Interviewer: What surface does the binder cover, and what are the starting sequences?

The target is late competence development protein ComFB from Ferrimonas: MELDIRNYNETLVRQVVLEQGLHLELNEDQLTDLTCLALNKLPARYIRYPVDLAGYTSSTELESMITDARNAIDVALTHLKLHPRQD

The starting binder is a nanobody: QVQLVETGGGLVQPGGSLRLSCAASGFAFLLFPMGWARQVPGKGLEWVSYILIVGTPLYQSSVKGRFTISRDNAKSTVYLQMNSLKPEDTAVYYCARDDISSLPFDLLRKFDYWGQGTQVTVSS

In silico complex, binder last:
Amino acid sequence: MELDIRNYNETLVRQVVLEQGLHLELNEDQLTDLTCLALNKLPARYIRYPVDLAGYTSSTELESMITDARNAIDVALTHLKLHPRQD
Amino acid sequence: QVQLVETGGGLVQPGGSLRLSCAASGFAFLLFPMGWARQVPGKGLEWVSYILIVGTPLYQSSVKGRFTISRDNAKSTVYLQMNSLKPEDTAVYYCARDDISSLPFDLLRKFDYWGQGTQVTVSS
Repeated sequence: MELDIRNYNETLVRQVVLEQGLHLELNEDQLTDLTCLALNKLPARYIRYPVDLAGYTSSTELESMITDARNAIDVALTHLKLHPRQD
Repeated sequence: QVQLVETGGGLVQPGGSLRLSCAASGFAFLLFPMGWARQVPGKGLEWVSYILIVGTPLYQSSVKGRFTISRDNAKSTVYLQMNSLKPEDTAVYYCARDDISSLPFDLLRKFDYWGQGTQVTVSS
């Protein structure tokens, strides 16, 4: 039995990565680290269906969630610059 | 019932302009990124433009500077303004909805619903 559950903040973090062009500047390991760091600073937003979120979310709250994702990415980028992976 | 309906295609001369519209229904449009892809004769399907949930546009290099994607969340509609059209822009243009369940730069494989397409022909 598989549960069809997703964290909508994964979608928002990916949108911010695309918005800032980070997918063109960072390699896969760096993008993975960035995404983990950003998601770990965001509250979980688990949903079954996107329409469920639409029932709970105003335009103002969606803008706030996007702002939080941008801030999480900014913090994560600062962390990666200060602690580059030393493979 | 997710539906995407494209309009605005047609025949236009090189250097001309067209504006495509995509009316969306059956889902919470606000929460989804949207995009345009095209089927070029003799070639495969390629992505053209993508509009993020935040409204930021992305473009394939061959159309950047000539095409403008936009969305109107109140009308659940995506637009593609195509200027300075070239014969190589001749294609069937599809509106598509992005599910985004994997890495962000795999745009074509993430489209889960497609419109029926609208023909754009650029010919002198």

Designer: It covers a mostly helical face, running from target Tyr8 through Gln15 to His23, with Leu62 and Ile66 alongside and an adjoining loop around Pro50. The nanobody meets it with its three binding loops, CDR1, CDR2 and CDR3. Numbering is sequential along each chain, not by an antibody scheme. All structures and outcomes here come from computation, not from experiment.

Interviewer: Each design is compared with the best so far, the reference. What does Ser102→Lys in CDR3 do?

Designer: It is predicted to leave binding about the same. Serine and lysine both only graze target Arg14, and although binder Leu103 now rests against that arginine, the starting design remains the reference.

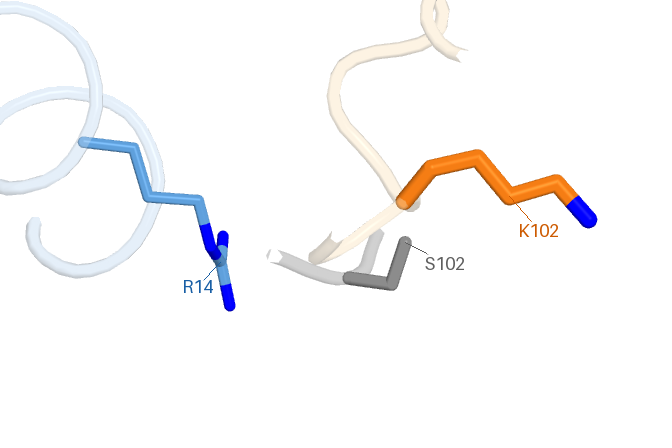
Ser102→Lys, with the old side chain in gray, the new one in orange and target Arg14 in blue. Here and below, any dashes link polar atoms that lie close in one sampled model; the text goes by what most predictions agree on, which may be fewer bonds.

Interviewer: And Tyr50→Met, in CDR2?

Designer: Predicted binding hardly moves, so tyrosine stays. It brushes target Gln15 and Leu18, while methionine brushes only Leu18, so little direct contact is at stake in this reference.

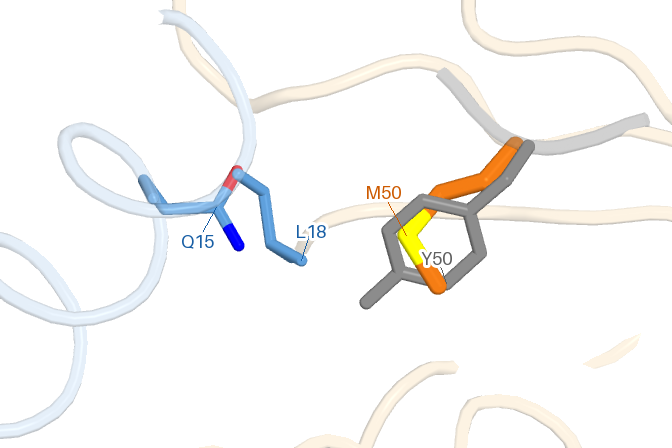
Tyr50→Met beside target Gln15 and Leu18.

Interviewer: What about Ala28→Asn in CDR1?

Designer: That replacement is predicted to boost binding, and it enters the reference. Alanine scarcely reaches target Ala54, whereas asparagine lies against target Leu53 and hydrogen-bonds to its backbone. The longer, polar side chain plausibly suits a loop with accessible backbone groups. Other shifts may contribute: binder Leu31 meets target Thr57, binder Ile100 meets target Tyr49, and binder Tyr50 bonds to target Gln15, though binder Phe32 leaves target Pro50.

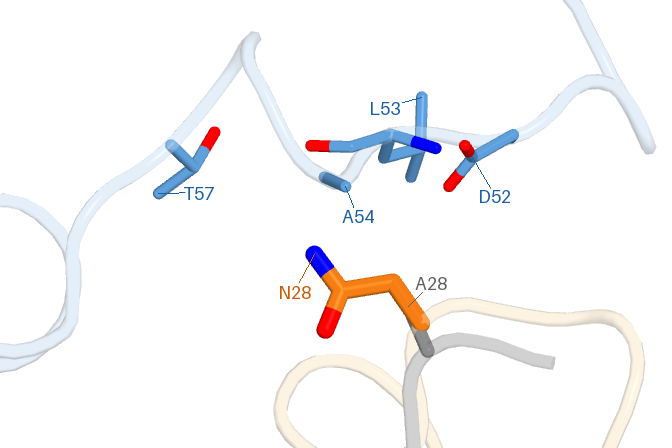
Ala28→Asn with target Asp52, Leu53, Ala54 and Thr57.

Interviewer: How does Ile53→Leu in the binder's CDR2 fare?

Designer: The modelled complex is about as stable as before, and isoleucine is retained. Both residues sit against target Gln15 and hydrogen-bond to it through their backbone. Leucine, the same size but differently branched, gives up contact with target Leu62 at no evident cost.

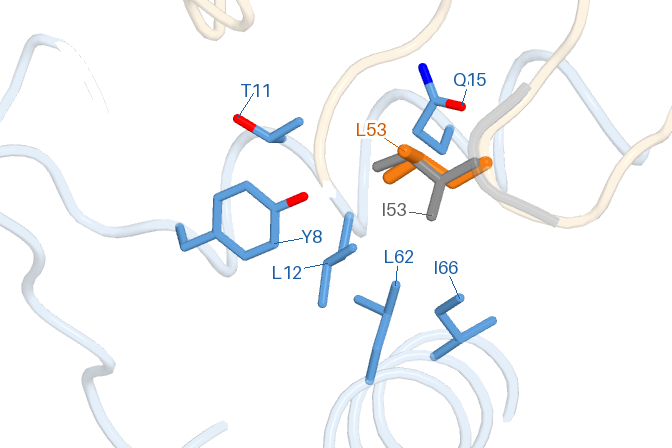
Ile53→Leu among target Leu12, Gln15, Leu62 and Ile66.

Interviewer: What happens with Phe32→Met in CDR1?

Designer: No real change in binding is predicted, so the reference stands. Phenylalanine leans on target Tyr49, and methionine on target Leu53 instead. One hydrophobic contact seems to substitute for another.

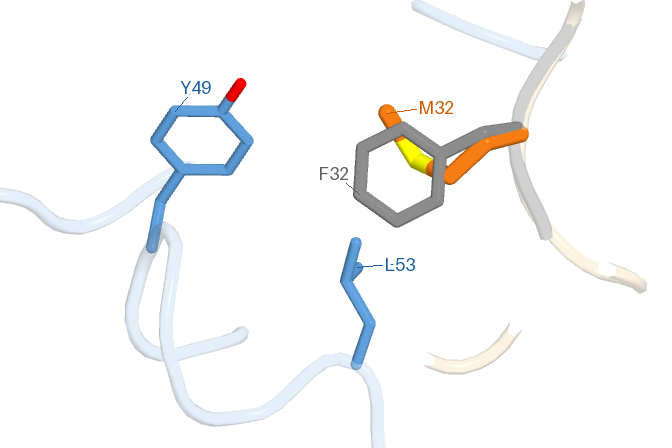
Phe32→Met near target Tyr49 and Leu53.

Interviewer: And next door, Pro33→Ala?

Designer: Alanine is predicted to stabilize the complex and is carried forward. Proline presses against target Gln15, which alanine only skims. Meanwhile binder Asp99 gains a hydrogen bond to target Tyr49, and the backbone of binder Ile100 loses one to target Thr11. Since direct contact shrinks, the benefit may come from removing proline's rigid ring and letting the loop settle differently.

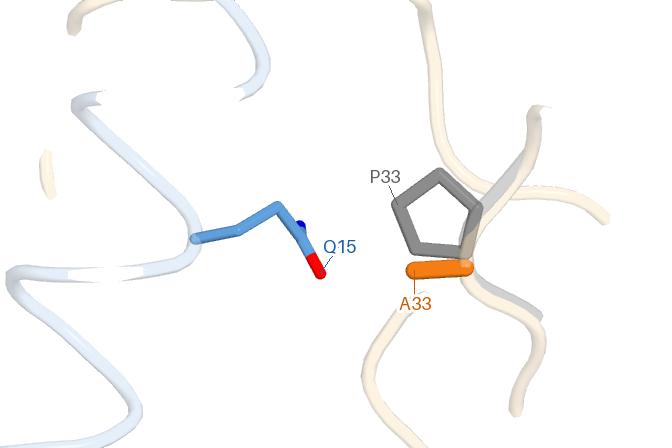
Pro33→Ala next to target Gln15.

Interviewer: What comes of Asp99→Phe in CDR3?

Designer: Binding is expected to stay level, and aspartate remains. Its hydrogen bond to target Tyr49 gives way to a ring lying against target Arg6 and Tyr49, while binder Tyr50 loses its bond to target Gln15 and its packing with target Leu18. The gains and losses may simply cancel.

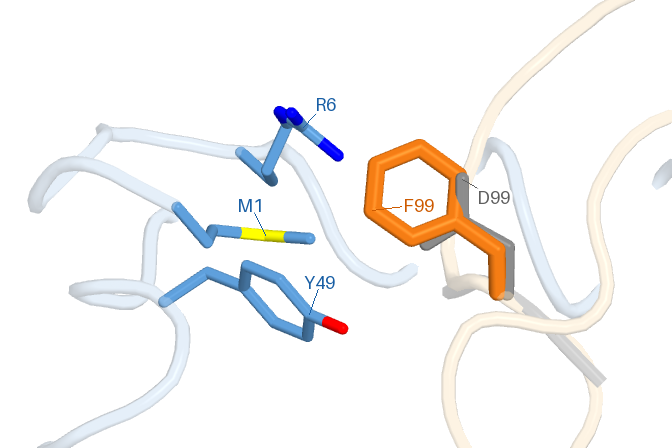
Asp99→Phe with target Met1, Arg6 and Tyr49.

Interviewer: How about Leu52→Arg in CDR2?

Designer: This design is predicted to destabilize the complex severely, so leucine is kept. Leucine nestles against target Gln15, Leu18 and Glu19. With arginine, the binder cannot be placed reliably, so its contacts are unknown. Pairing with target Glu19 might look attractive, but a long, charged side chain probably fits poorly where leucine lies against the helix.

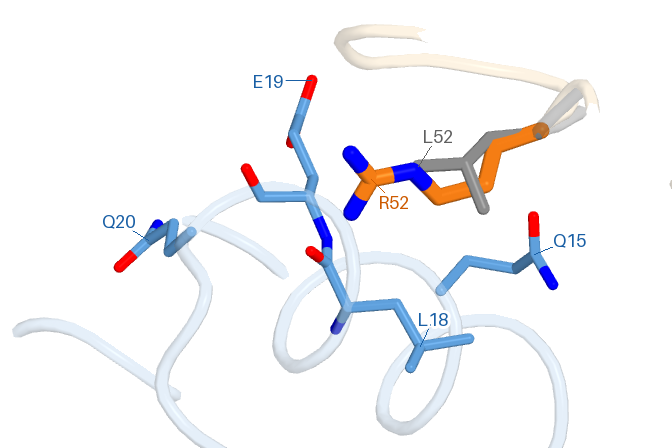
Leu52→Arg, overlaid on the reference pose, with target Gln15, Leu18, Glu19 and Gln20.

Interviewer: What does Pro104→Thr do in CDR3?

Designer: A boost in binding is predicted, making this design the reference. Proline's backbone hydrogen-bonds to target Arg14, while threonine has no consistent contact. However, the backbone of binder Ile100 now bonds to target Thr11 and Arg14, so a rearranged loop may be responsible. The contacts don't fully explain it, because binder Tyr50 loses its bonds to target Arg14 and Gln15, and binder Lys110 brings a like charge near that arginine.

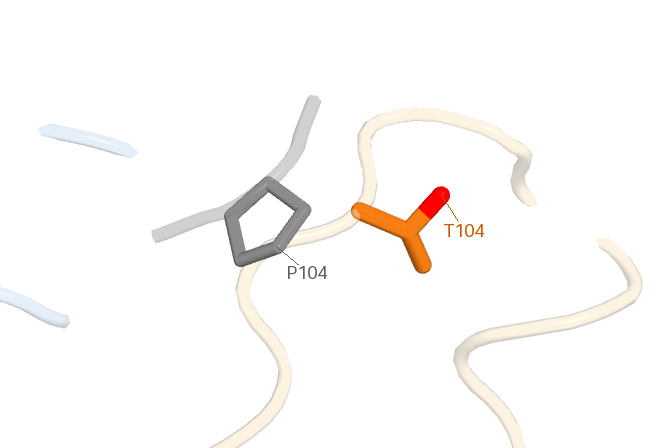
Pro104→Thr, with no target residue close enough to be drawn.

Interviewer: And Leu30→Arg in CDR1?

Designer: It is neutral for predicted binding and is not adopted. Leucine rests on target Ser59 and Leu62, whereas arginine hydrogen-bonds to the backbone of target Thr57. The polar contact apparently makes up for the lost packing.

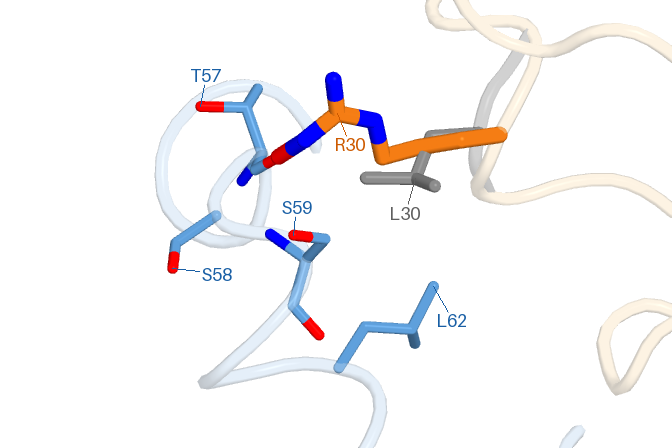
Leu30→Arg alongside target Thr57, Ser58, Ser59 and Leu62.

Interviewer: What is the effect of Ile100→Thr in CDR3?

Designer: Threonine is predicted to diminish binding, so isoleucine stays. Isoleucine fits against target Tyr8, Thr11 and Tyr49, with its backbone bonded to target Thr11 and Arg14. Threonine keeps only the packing and bond with Thr11. It is probably too small and polar to engage the tyrosine rings.

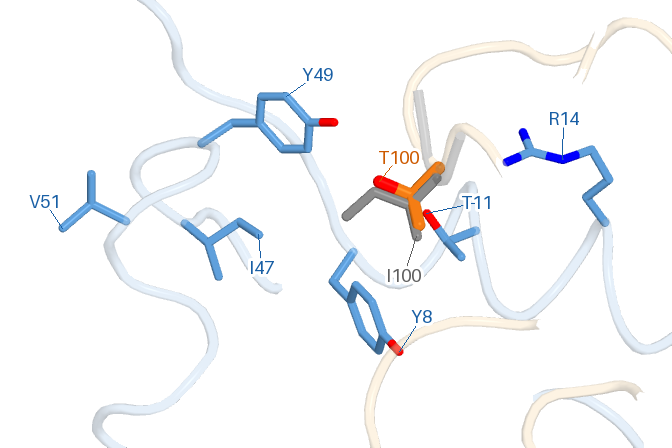
Ile100→Thr among target Tyr8, Thr11, Arg14 and Tyr49.

Interviewer: And Ile100→Tyr, at the same position?

Designer: It too is predicted to diminish binding, leaving the reference unchanged. Tyrosine retains isoleucine's packing partners and adds target Arg6 and Ile47, but like threonine it loses the backbone bond to target Arg14. A new salt bridge from binder Asp98 to that arginine does not rescue it. Isoleucine may be the size that fills this spot while keeping the backbone in place.

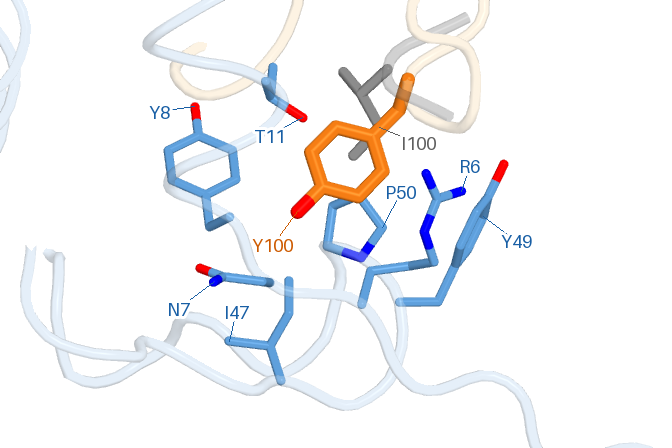
Ile100→Tyr with target Arg6, Tyr8, Thr11, Ile47 and Tyr49.

Interviewer: What follows from Ala33→Arg in CDR1?

Designer: A large destabilization of the complex is predicted, and alanine is retained. Where alanine lightly touches target Gln15, arginine presses on it and hydrogen-bonds to target Thr11, but also puts its positive charge near target Arg14. Binder Thr56 loses hold of target Glu19, and binder Ile100 loses its bond to target Arg14. Repulsion and crowding likely outweigh the new bonds, which fits alanine also doing better than proline.

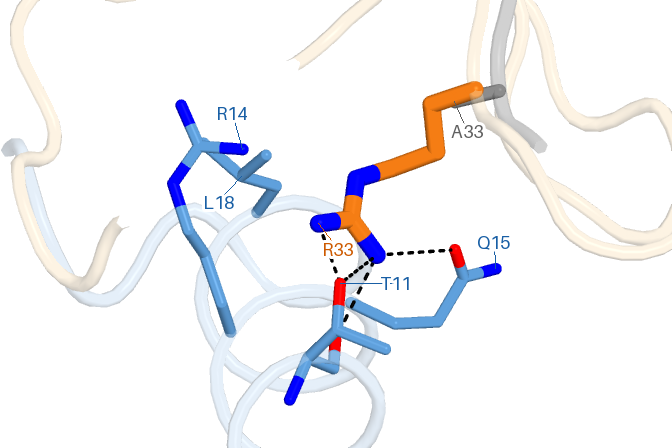
Ala33→Arg beside target Thr11, Arg14, Gln15 and Leu18.

Interviewer: How does Ile53→Tyr in CDR2 compare?

Designer: Tyrosine is predicted to destabilize the complex and is set aside. In this reference, isoleucine lies among target Leu12, Gln15 and Leu62, with its backbone bonded to Gln15. Tyrosine trades all that for contact with target Ser59, and binder Leu52 and Thr56 lose interactions too. Given that leucine is tolerated, the space between these helices seems to suit a medium aliphatic side chain better than a bulky ring.

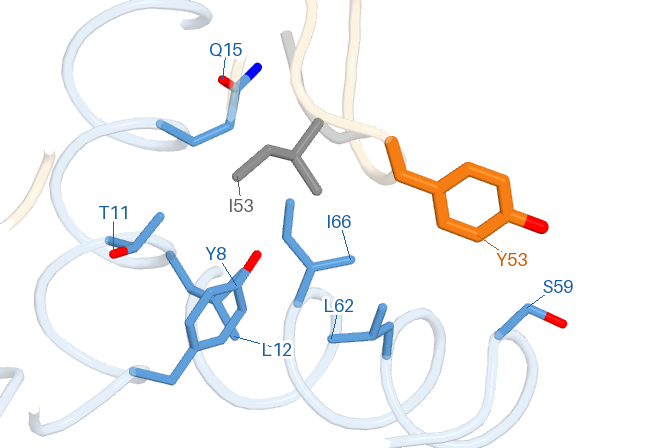
Ile53→Tyr amid target Leu12, Gln15, Ser59 and Leu62.

Interviewer: What about Tyr50→Phe in CDR2?

Designer: Predicted binding diminishes, so tyrosine stays. It makes glancing contact with target Gln15 and Leu18, and phenylalanine only with Leu18. The contacts don't explain the loss. The missing hydroxyl is an incomplete answer, since methionine also lacks it and is neutral, albeit against an earlier reference.

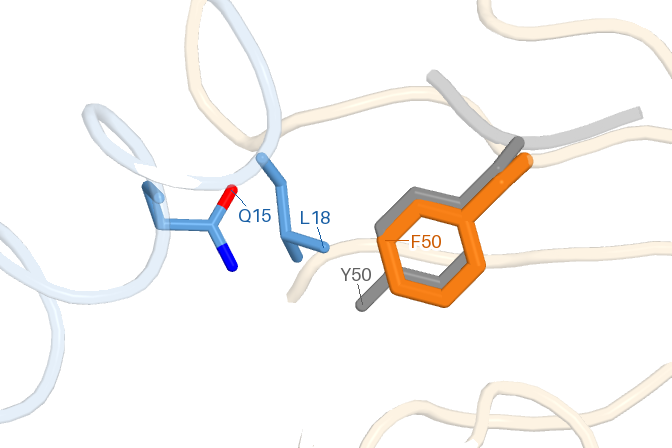
Tyr50→Phe near target Gln15 and Leu18.

Interviewer: And Val54→Ser, in the same loop?

Designer: Serine is predicted to boost binding and joins the reference. Like valine it touches target Ile66, but it also hydrogen-bonds to target Glu19. A small side chain with a hydroxyl appears to suit this boundary between hydrophobic and charged surface.

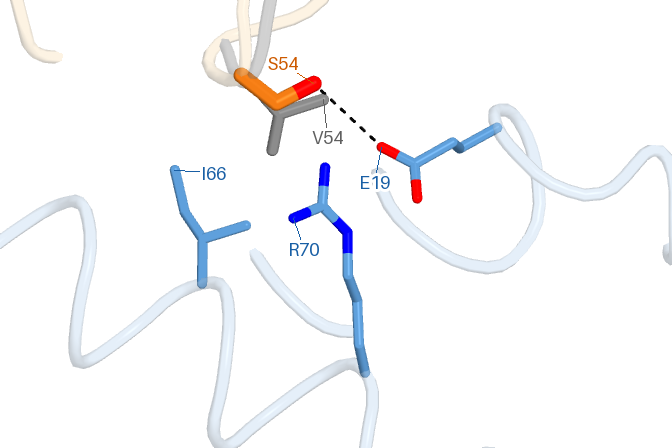
Val54→Ser with target Glu19, Ile66 and Arg70.

Interviewer: Which design ranks best overall?

Designer: The one combining Ala28→Asn, Pro33→Ala, Val54→Ser and Pro104→Thr. Together these are predicted to stabilize the complex greatly relative to the start, and the interface is modelled with confidence.

Its sequence is: QVQLVETGGGLVQPGGSLRLSCAASGFNFLLFAMGWARQVPGKGLEWVSYILISGTPLYQSSVKGRFTISRDNAKSTVYLQMNSLKPEDTAVYYCARDDISSLTFDLLRKFDYWGQGTQVTVSS

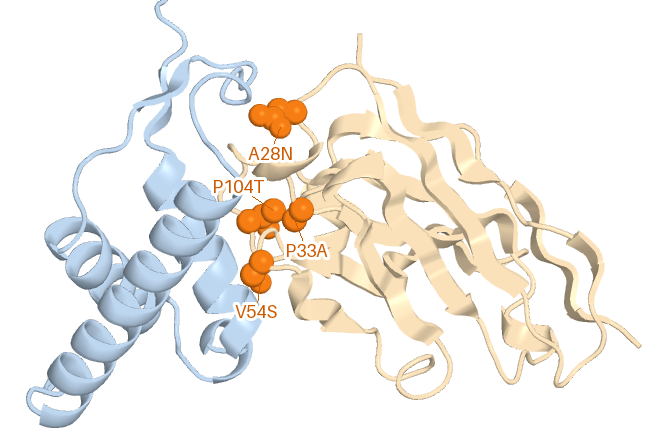
The whole final complex, with the target in pale blue, the binder in pale orange and the side chains that differ from the start as orange spheres.

Interviewer: So what does this target want from a binder?

Designer: The predictions favor medium aliphatic side chains at the heart of the interface: binder Leu52 against target Leu18 and Glu19, binder Ile53 among target Leu12, Gln15 and Leu62, and binder Ile100 against target Tyr8, Thr11 and Tyr49. Binder Leu31 and Phe105 extend that cover, while the backbones of binder Leu31, Ile53 and Ile100 hydrogen-bond to the helix.

Around this core, they favor small hydroxyl-bearing residues at binder positions 54 and 56, facing target Glu19, and alanine at 33. Threonine is preferred to proline at 104, and asparagine to alanine at 28, though neither is among the final design's main contacts. Binder positions 30, 32, 99 and 102 tolerate the alternatives tried, without benefit.

They disfavor arginine at binder positions 33 and 52 most strongly, followed by tyrosine at 53 or 100, threonine at 100 and phenylalanine at 50. Added contacts are not expected to help binding when they cost the snug packing and backbone hydrogen bonds along the target's helix.